# Reading antibody mutants against KhpA

The target is the RNA-binding protein KhpA from Candidatus Dependentiae.

Target sequence: MLEKLIKFFVLNLVDKPEVVTITEVETKGKSIIEVRVAPQDLAKVIGKEGRTFRALRTIINVVDQESKRDLVVDTIAQ

Starting antibody Fv, with heavy (H:) and light (L:) chains each numbered sequentially: VH: QVQLVESGGGLIQPGGSLRLSCAVSGFTFSDYIMTWVRQAPGKGLEWVSVIVNEKYAQYADSVVGRFTISRDNSKNTLYLQMNSLRAEDTAVYYCASRQQYPRYGGGYDYWGQGTLVTVSS VL: DIQMTQSPSTLSASVGDRVTITCRASQSIYSFLAWYQQKPGKAPKLLIYDADSLESGVPSRFSGSGSGTEFTLTISSLQPDDFATYYCQQRDYRYILTFGQGTKVDIK

A model of the two together, with the target as the first chain:
């Protein structure tokens, strides 16, 4: 559910939507939503002064108040 | 065998410019995030700048507008252009590298030996 | 921005002691934390990444723990090679790094 929501926003932010991956990984009793994008799209997902990333993080926190999932954005392996 | 070697340090007067280089071997350079970290004599580590790829770099507030990080993937070399140097920029400058994937926690596993920059009248 | 406060600034210990160093973040960084060891005149050496993952080649007496805002580095039985300065470091989502001020571990 939450992965689909984040994917929807990310696919609308990037130039290379076809390579975007979104996975949820549990580590140490915490969930991390991994967003991986093409190298040229990293800045688009983070946004100026981090505003886009913080907006995505806020959406996660509003939708899922029971757990504090973190959001990680990185590039795909080359 | 991974090796990072900094060069270009030296003595310079305030207001001057220097260009640091970090020559890299032993891994596919374009796959690595590169950073500059400095350490003033007797002080702790201070982050300076990072370059994730040719389209994404970030700078510490203390150097933004004066320093420019860049990389030449064809030469496996990281650069730091330092302009308008000040006495407080005096430090040993380290380059360091981090695998892009799969790490999340920002650990930098390869470091150079450092190059000393002294800004003094 | 995130501030990292490391404690203690200096500690004295004997070989065989259990040593604990604490790092506190001003806001949650989840598990995005690394620990480094640095000896005089040398570059830092990565010990722990992702708060608790041991870097290859690092002795198992080193361990990391914590999440959110509180993190610890533990040396279970201090060895002569472990007298050094230790730094915690976090990376935020913009790839900006912040180091703690360092903890010097001296021989008692």
């Amino acid at each position: 559910m939450l992965e689909k929501l984040i994917k929807f926003f990310v696919l609308n932010l990037v130039d290379k939507p076809e390579v975007v991956t979104i996975t949820e990984v549990e580590t140490k009793g915490k969930s991390i939503i991994e967003v991986r994008v093409a190298p040229q799209d990293l800045a688009k997902v983070i946004g100026k002064e981090g505003r886009t990333f913080r907006a995505l993080r806020t959406i996660i926190n509003v939708v899922d108040q029971e757990s504090k999932r973190d959001l990680v954005v990185d590039t795909i392996a080359q | 065998q991974v090796q990072l070697v900094e060069s270009g340090g030296g003595l310079i007067q305030p207001g001057g410019s220097l260009r640091l280089s970090c020559a890299v071997s032993g891994f596919t350079f374009s796959d690595y995030i590169m950073t500059w970290v400095r350490q003033a004599p007797g002080k702790g580590l201070e982050w300076v700048s990072v370059i994730v790829n040719e389209k994404y770099a970030q700078y510490a507030d203390s150097v933004v507008g004066r320093f420019t990080i860049s990389r030449d993937n064809s030469k496996n070399t990281l650069y730091l252009q330092m302009n308008s140097l000040r006495a407080e920029d005096t430090a040993v400058y380290y380059c360091a590298s981090r695998q892009q994937y799969p790490r999340y926690g920002g650990g930098y596993d390869y470091w150079g030996q450092g190059t000393l920059v002294t800004v003094s009248s | 921005d995130i501030q990292m406060t490391q404690s203690p600034s200096t500690l004295s210990a004997s070989v065989g002691d259990r040593v604990t160093i604490t790092c506190r973040a001003s806001q949650s960084i989840y598990s995005f934390l690394a620990w480094y060891q640095q000896k005089p005149g040398k570059a830092p050496k990565l010990l722990i990444y992702d708060a608790d993952s041991l870097e290859s080649g690092v002795p198992s007496r080193f361990s990391g723990s914590g999440s959110g805002t509180e993190f610890t580095l533990t040396i279970s039985s201090l060895q002569p090679d472990d007298f050094a300065t230790y730094y915690c470091q976090q990376r935020d989502y913009r790839y900006i790094l912040t180091f703690g001020q360092g903890t010097k571990v001296d021989i008692k």

Every structure and change in binding described here comes from computational prediction, and none has been measured.

## 1. L:Tyr30Asn + L:Asp52Phe

Against the starting design, L:Tyr30Asn + L:Asp52Phe is predicted to make a far poorer binder. Originally, L:Tyr30 in CDR-L1 rests against the target's Asp70, and L:Asp52 in CDR-L2 forms a salt bridge with Lys28 (unprefixed residues are always the target's). Asparagine offers less surface than tyrosine, and phenylalanine cannot pair with a charge. The mutant has no reliable placement on the target, so either loss could be responsible.

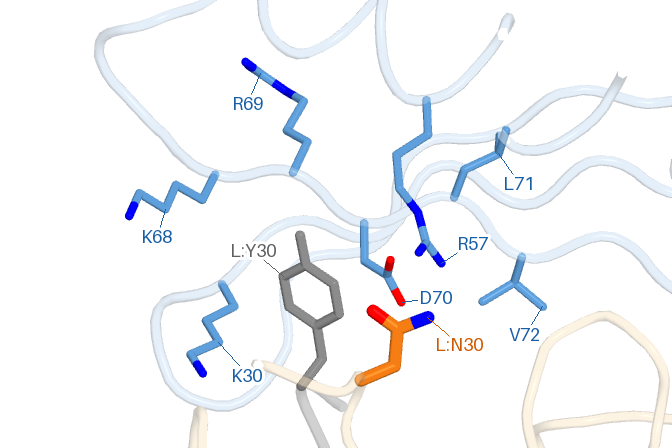
L:Tyr30Asn laid onto the earlier pose near Lys68, Asp70 and Val72, with the old side chain gray, the new one orange and target residues blue. These views use one predicted model apiece and draw its polar contacts as dashes; only those that persist from model to model count as bonds in the text.

## 2. L:Ser31Tyr + L:Tyr93Glu

L:Ser31Tyr + L:Tyr93Glu is predicted to enhance affinity. In CDR-L1, L:Ser31 has no consistent partner, whereas the larger tyrosine reaches Lys30 and Ile32 on a target strand. In CDR-L3, L:Tyr93 lies against Ile46, Gly50 and Phe53 and hydrogen-bonds to Arg54. Glutamate keeps the Phe53 contact and meets Arg54 with a salt bridge.

Nearby, L:Tyr30 gains a hydrogen bond to the backbone of the target's Ser31, and L:Arg94 reaches Glu49. Added surface and charge pairing may both help. The two swaps carry forward in the best design so far.

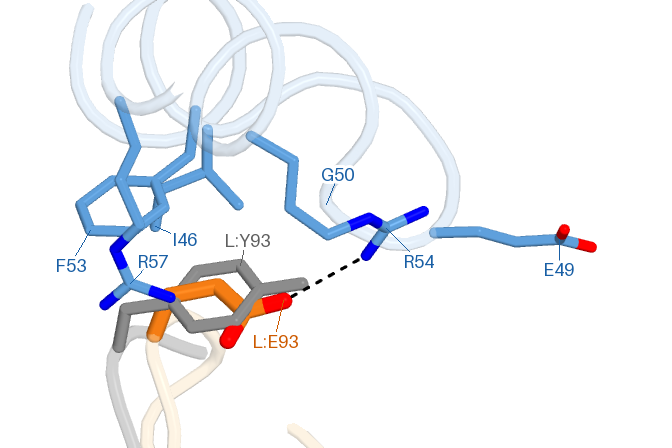
L:Tyr93Glu beside Ile46, Phe53 and Arg54.

## 3. H:Lys55Val + L:Glu93Asp

Following H:Lys55Val + L:Glu93Asp, the target is expected to be bound about as well as by the best design so far. The shorter aspartate preserves the Arg54 salt bridge and Phe53 contact, and also touches Arg57. In CDR-H2, valine contacts Leu42 where H:Lys55 met Gln40.

The binder shifts, gaining hydrogen bonds to Asp74 and Arg36 while losing some CDR-H2 packing on the helix carrying Pro39 and Ala43. These trades may cancel, and either acid seems workable at L:93. Neither swap is kept.

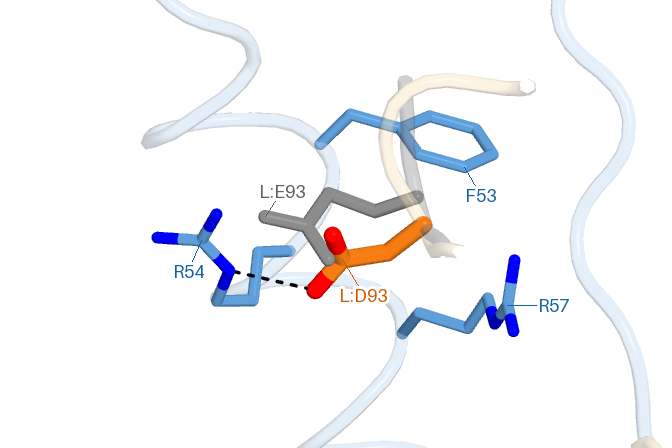
L:Glu93Asp near Phe53, Arg54 and Arg57, with the old binder laid onto the new pose.

## 4. H:Tyr101Arg + L:Tyr31Glu

Predicted binding after H:Tyr101Arg + L:Tyr31Glu is worse than that of the best design so far. In CDR-H3, H:Tyr101 leans on Arg36; arginine adds a salt bridge to Glu34 but brings positive charge close to Arg36. Likewise, L:Glu31 pairs with Lys30 but approaches the negative Asp70, and it gives up the tyrosine's contact with Ile32.

L:Phe32 also leaves Ile32, and hydrogen bonds to Ser31 and Thr75 disappear. A new salt bridge may not repay lost packing and a repulsive neighbor. The mutant is dropped.

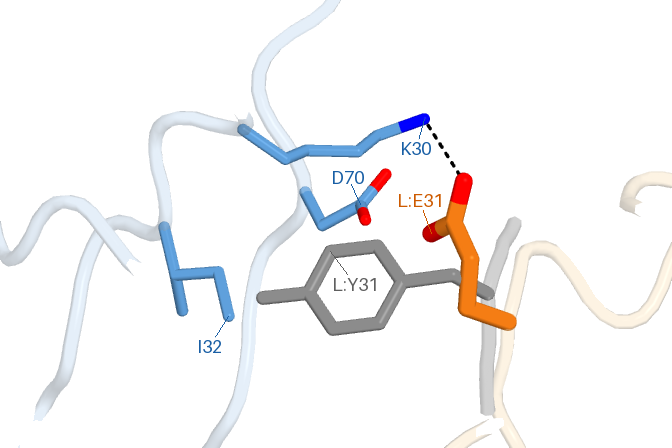
L:Tyr31Glu among Lys30, Ile32 and Asp70.

## 5. H:Tyr101Arg + H:Tyr104His

H:Tyr101Arg + H:Tyr104His appears highly detrimental to predicted binding. H:Tyr104, in CDR-H3, lies across the strand residues Ile32, Glu34 and Val72 and hydrogen-bonds to Glu34. The shorter histidine holds none of these consistently.

H:Arg101 now reaches the Thr75 backbone, Ile76 and Ala77, but remains close to Arg36. The steeper fall than in mutant 4, which shares this arginine, suggests that H:Tyr104 matters, though its swap is not isolated. Both swaps are discarded.

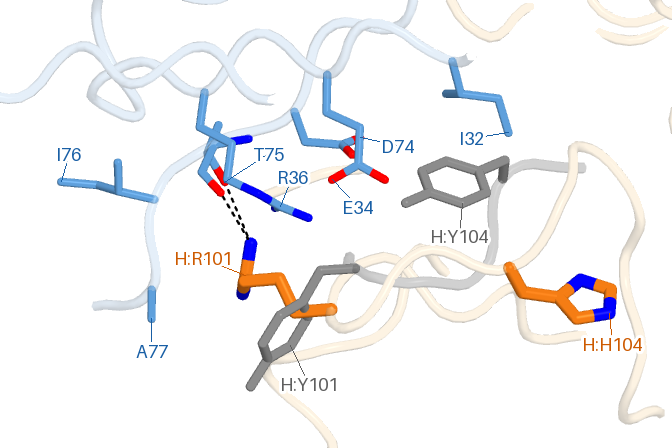
H:Tyr101Arg + H:Tyr104His near Ile32, Glu34, Arg36 and Ile76.

## 6. L:Tyr30Phe + L:Tyr95Thr

Against the best design so far, L:Tyr30Phe + L:Tyr95Thr is predicted to leave a much poorer binder. L:Tyr30 hydrogen-bonds to the backbones of Ser31 and Lys68, and phenylalanine lacks its hydroxyl. In CDR-L3, L:Tyr95 covers the helical Leu42 and Ile46 while hydrogen-bonding to Asp74 and the Val73 backbone.

Threonine has a hydroxyl but is probably too short to span that space. No dependable complex emerges to separate the two effects, and the mutant is set aside.

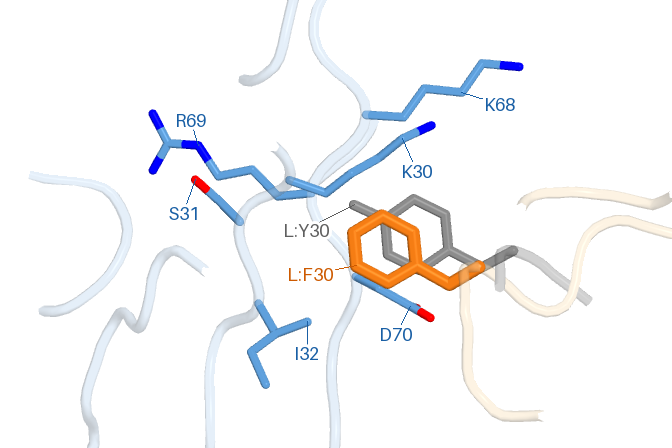
L:Tyr30Phe near Ser31, Ile32, Lys68 and Asp70.

## 7. H:Ser30Ala + L:Tyr31Glu

H:Ser30Ala + L:Tyr31Glu is computed to reduce affinity. H:Ser30 in CDR-H1 only grazes Gln78, so alanine has little to lose. L:Glu31 again forms a salt bridge with Lys30, this time touching Lys28, and again abandons Ile32. Hydrogen bonds from L:Tyr30 to Ser31 and from L:Ser53 to Lys28 also vanish.

Taken with mutant 4, this suggests that a ring serves L:31 better than an acid. Neither swap is retained.

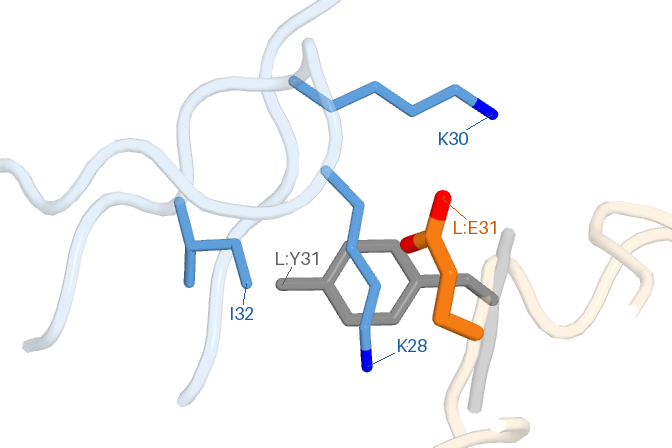
L:Tyr31Glu beside Lys28, Lys30 and Ile32.

## 8. L:Glu93Ile + L:Tyr95Asp

Following L:Glu93Ile + L:Tyr95Asp, the target is predicted to be bound far more weakly than by the best design so far. Isoleucine cannot continue the salt bridge with Arg54. Aspartate replaces the ring covering Leu42 and Ile46 with a small charged group, which could also repel Asp74.

Both look like chemical mismatches, but the complex is too uncertain to show which costs more. The mutant goes no further.

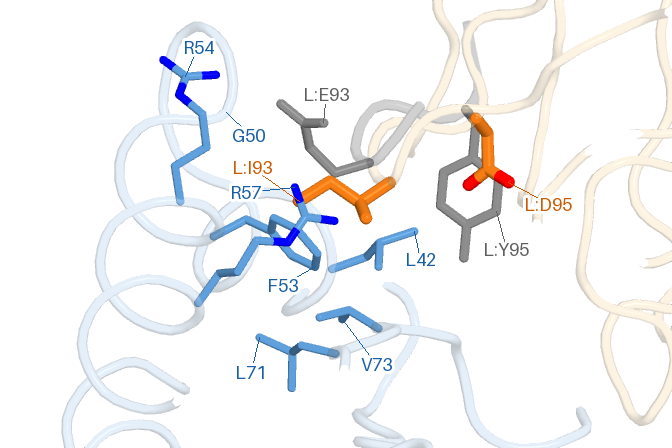
L:Glu93Ile + L:Tyr95Asp laid onto the earlier pose near Leu42, Phe53, Arg54 and Val73.

## 9. H:Tyr108Phe + L:Tyr95Phe

Modelled binding after H:Tyr108Phe + L:Tyr95Phe is better than that of the best design so far. H:108, in CDR-H3, makes no lasting target contact with either ring. L:Phe95 stays on Ile46 but loses Leu42 and the hydrogen bonds to Val73 and Asp74.

The binder resettles: H:Val52 gains Ala77, H:Tyr104 exchanges Val72 for Ile76, and L:Tyr30 reaches Arg57, while H:Tyr101 leaves Arg36 and H:Gln100 releases Thr75. The local contacts do not explain the predicted gain, which may come from this repositioning. Still, the hydroxyl at L:95 is evidently dispensable here. Both swaps join the best design so far.

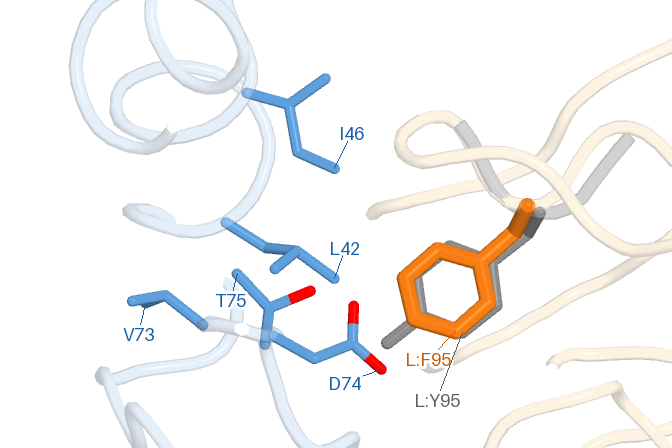
L:Tyr95Phe near Leu42, Ile46, Val73 and Asp74.

## 10. L:Tyr31Asp + L:Glu93Ser

L:Tyr31Asp + L:Glu93Ser looks strongly detrimental to binding in the prediction. In the current pose, L:Tyr31 sits against Lys30 and Val72, and L:Glu93 still pairs with Arg54. Aspartate removes the ring, and serine removes both charge and reach.

The mutant finds no convincing position, plausibly because it undoes what mutant 2 added at both sites. It is not kept.

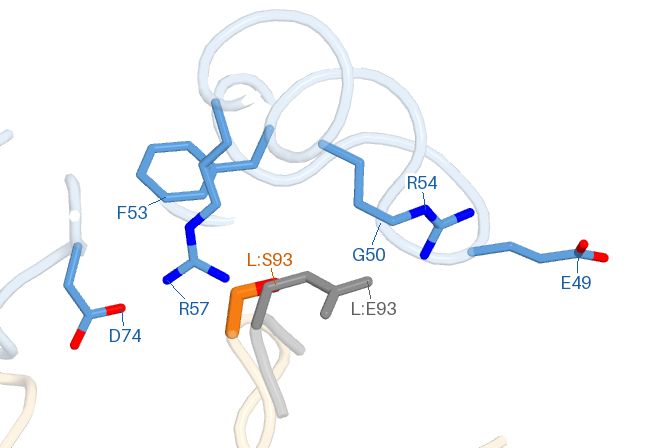
L:Glu93Ser laid onto the earlier pose near Phe53, Arg54 and Arg57.

## 11. H:Tyr104His + L:Asp52Ser

Against the best design so far, H:Tyr104His + L:Asp52Ser is expected to give a far poorer binder. H:Tyr104 contacts Ile32, Glu34 and Ile76, with a hydrogen bond to Glu34, and L:Asp52 now forms its salt bridge with Lys30.

Histidine probably falls short as in mutant 5, while neutral serine cannot balance the lysine. The binding arrangement becomes uncertain, and both original residues stay.

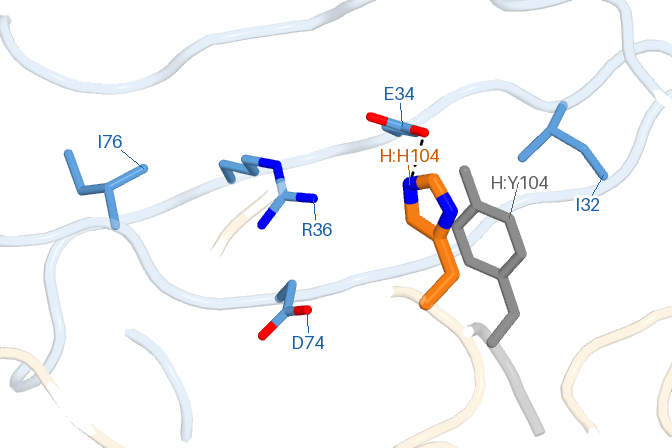
H:Tyr104His near Ile32, Glu34 and Ile76.

## 12. H:Asn53Trp + L:Ser53Tyr

H:Asn53Trp + L:Ser53Tyr is predicted to lower affinity. In CDR-H2, tryptophan keeps the asparagine's contact with Pro39 and adds Gln40. In CDR-L2, L:Ser53 just brushes Lys28, and tyrosine finds no regular partner.

The pose moves, creating a salt bridge between H:Arg98 and Asp74 but separating H:Val52 from Ala77, H:Lys55 from Gln40 and H:Tyr104 from Ile32. Extra bulk may be disturbing a fit that serves other residues better. The swaps are left behind.

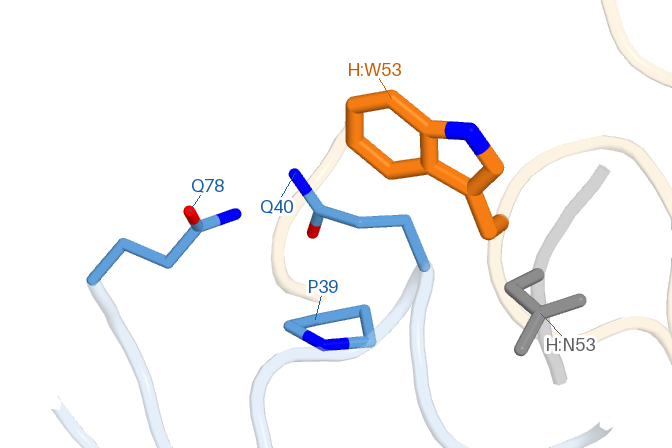
H:Asn53Trp near Pro39, Gln40 and Gln78, with the old binder laid onto the new pose.

## 13. L:Asp52Gly + L:Phe95Ser

Following L:Asp52Gly + L:Phe95Ser, the target should be bound much less well than by the best design so far, according to the prediction. Glycine removes the acid facing Lys30, and serine removes the ring on Ile46. No trustworthy pose results.

Threonine, aspartate and serine at L:95 have each accompanied a large decline, hinting that this site needs a sizable hydrophobic group. The mutant is dropped.

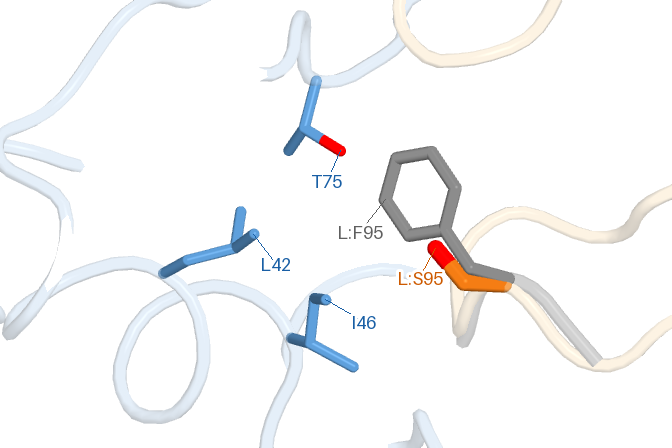
L:Phe95Ser laid onto the earlier pose near Leu42, Ile46 and Thr75.

## 14. L:Arg91His + L:Glu93Gln

Computed binding after L:Arg91His + L:Glu93Gln is far worse than that of the best design so far. L:Arg91 in CDR-L3 forms a salt bridge with Asp74, despite lying near the positive Arg57. Histidine is shorter and mostly neutral. Glutamine preserves the shape of L:Glu93 but not its charge.

Losing these charge pairs could explain why the binder has no well-defined placement. Neither swap carries forward.

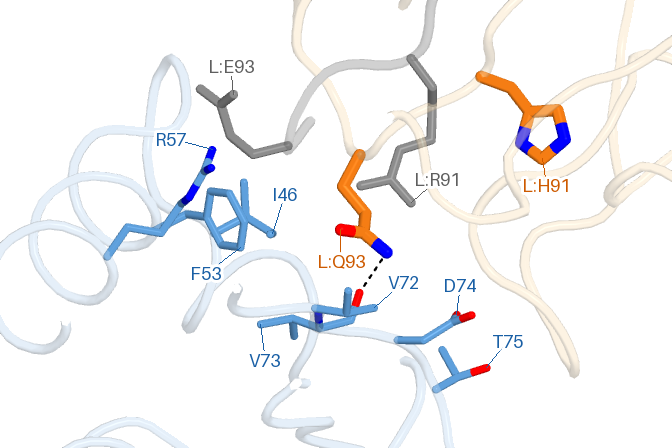
L:Arg91His + L:Glu93Gln near Phe53, Arg57 and Asp74.

## 15. H:Tyr56Asp + L:Arg91Lys

H:Tyr56Asp + L:Arg91Lys appears very damaging to predicted binding. H:Tyr56 in CDR-H2 covers Leu42, Ala43 and Ile46, a nonpolar helical patch poorly suited to aspartate. Lysine retains the charge of L:Arg91 but lacks its broad hydrogen-bonding tip for Asp74.

With the complex unresolved and the tyrosine also gone, we cannot tell whether lysine alone would serve. The mutant is discarded.

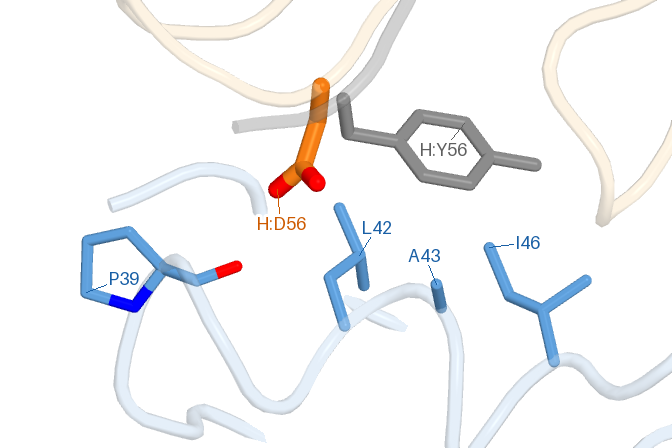
H:Tyr56Asp laid onto the earlier pose near Leu42, Ala43 and Ile46.

## 16. H:Tyr104Met + L:Arg91Thr

Against the best design so far, H:Tyr104Met + L:Arg91Thr is predicted to produce a much weaker binder. Methionine could offer nonpolar contact to Ile32 and Ile76, but cannot supply tyrosine's hydrogen bond to Glu34. Threonine cannot form the salt bridge with Asp74.

Again no credible pose emerges, and either swap may contribute. Neither is kept.

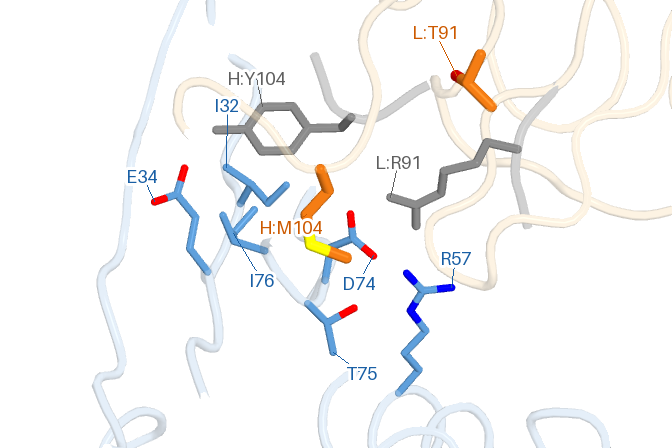
H:Tyr104Met + L:Arg91Thr laid onto the earlier pose near Ile32, Glu34, Asp74 and Ile76.

## The resulting design

The overall best is mutant 9, carrying L:Ser31Tyr + L:Tyr93Glu + L:Tyr95Phe + H:Tyr108Phe. Its interface is confidently modelled, and it is predicted to bind far better than the starting design.

Final sequence: VH: QVQLVESGGGLIQPGGSLRLSCAVSGFTFSDYIMTWVRQAPGKGLEWVSVIVNEKYAQYADSVVGRFTISRDNSKNTLYLQMNSLRAEDTAVYYCASRQQYPRYGGGFDYWGQGTLVTVSS VL: DIQMTQSPSTLSASVGDRVTITCRASQSIYYFLAWYQQKPGKAPKLLIYDADSLESGVPSRFSGSGSGTEFTLTISSLQPDDFATYYCQQRDERFILTFGQGTKVDIK

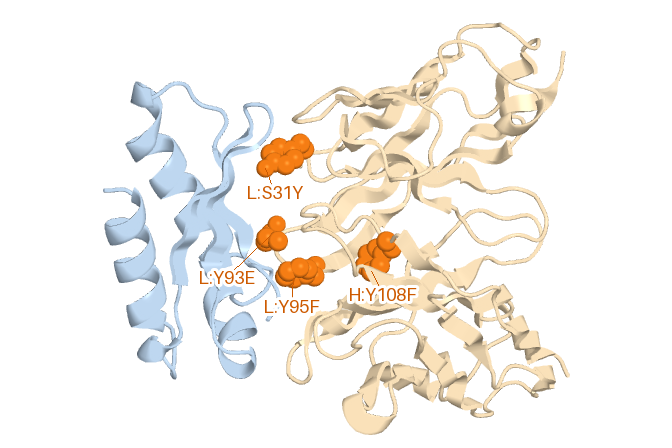
The whole final complex, with the target pale blue, the binder pale orange and side chains that differ from the start as orange spheres.

## What KhpA wants from a binder

The predictions favor aromatic rings on two surfaces. On the helical side, H:Tyr56 covers Leu42, Ala43 and Ile46, and L:Phe95 also meets Ile46. On the strands, L:Tyr30, L:Tyr31 and L:Phe32 gather around Val72, while H:Tyr104 combines contact with Ile32 and a hydrogen bond to Glu34.

They also favor specific charge pairs: an acid at L:93 for Arg54, aspartate at L:52 for Lys30, and arginine at L:91 for Asp74. Because every mutant combines swaps, each preference is an inference.

The predictions argue against neutralizing those charges, replacing interface rings with small or acidic side chains, placing arginine at H:101 beside Arg36, or enlarging H:53 and L:53 together. A new salt bridge looks most useful when the surrounding packing survives.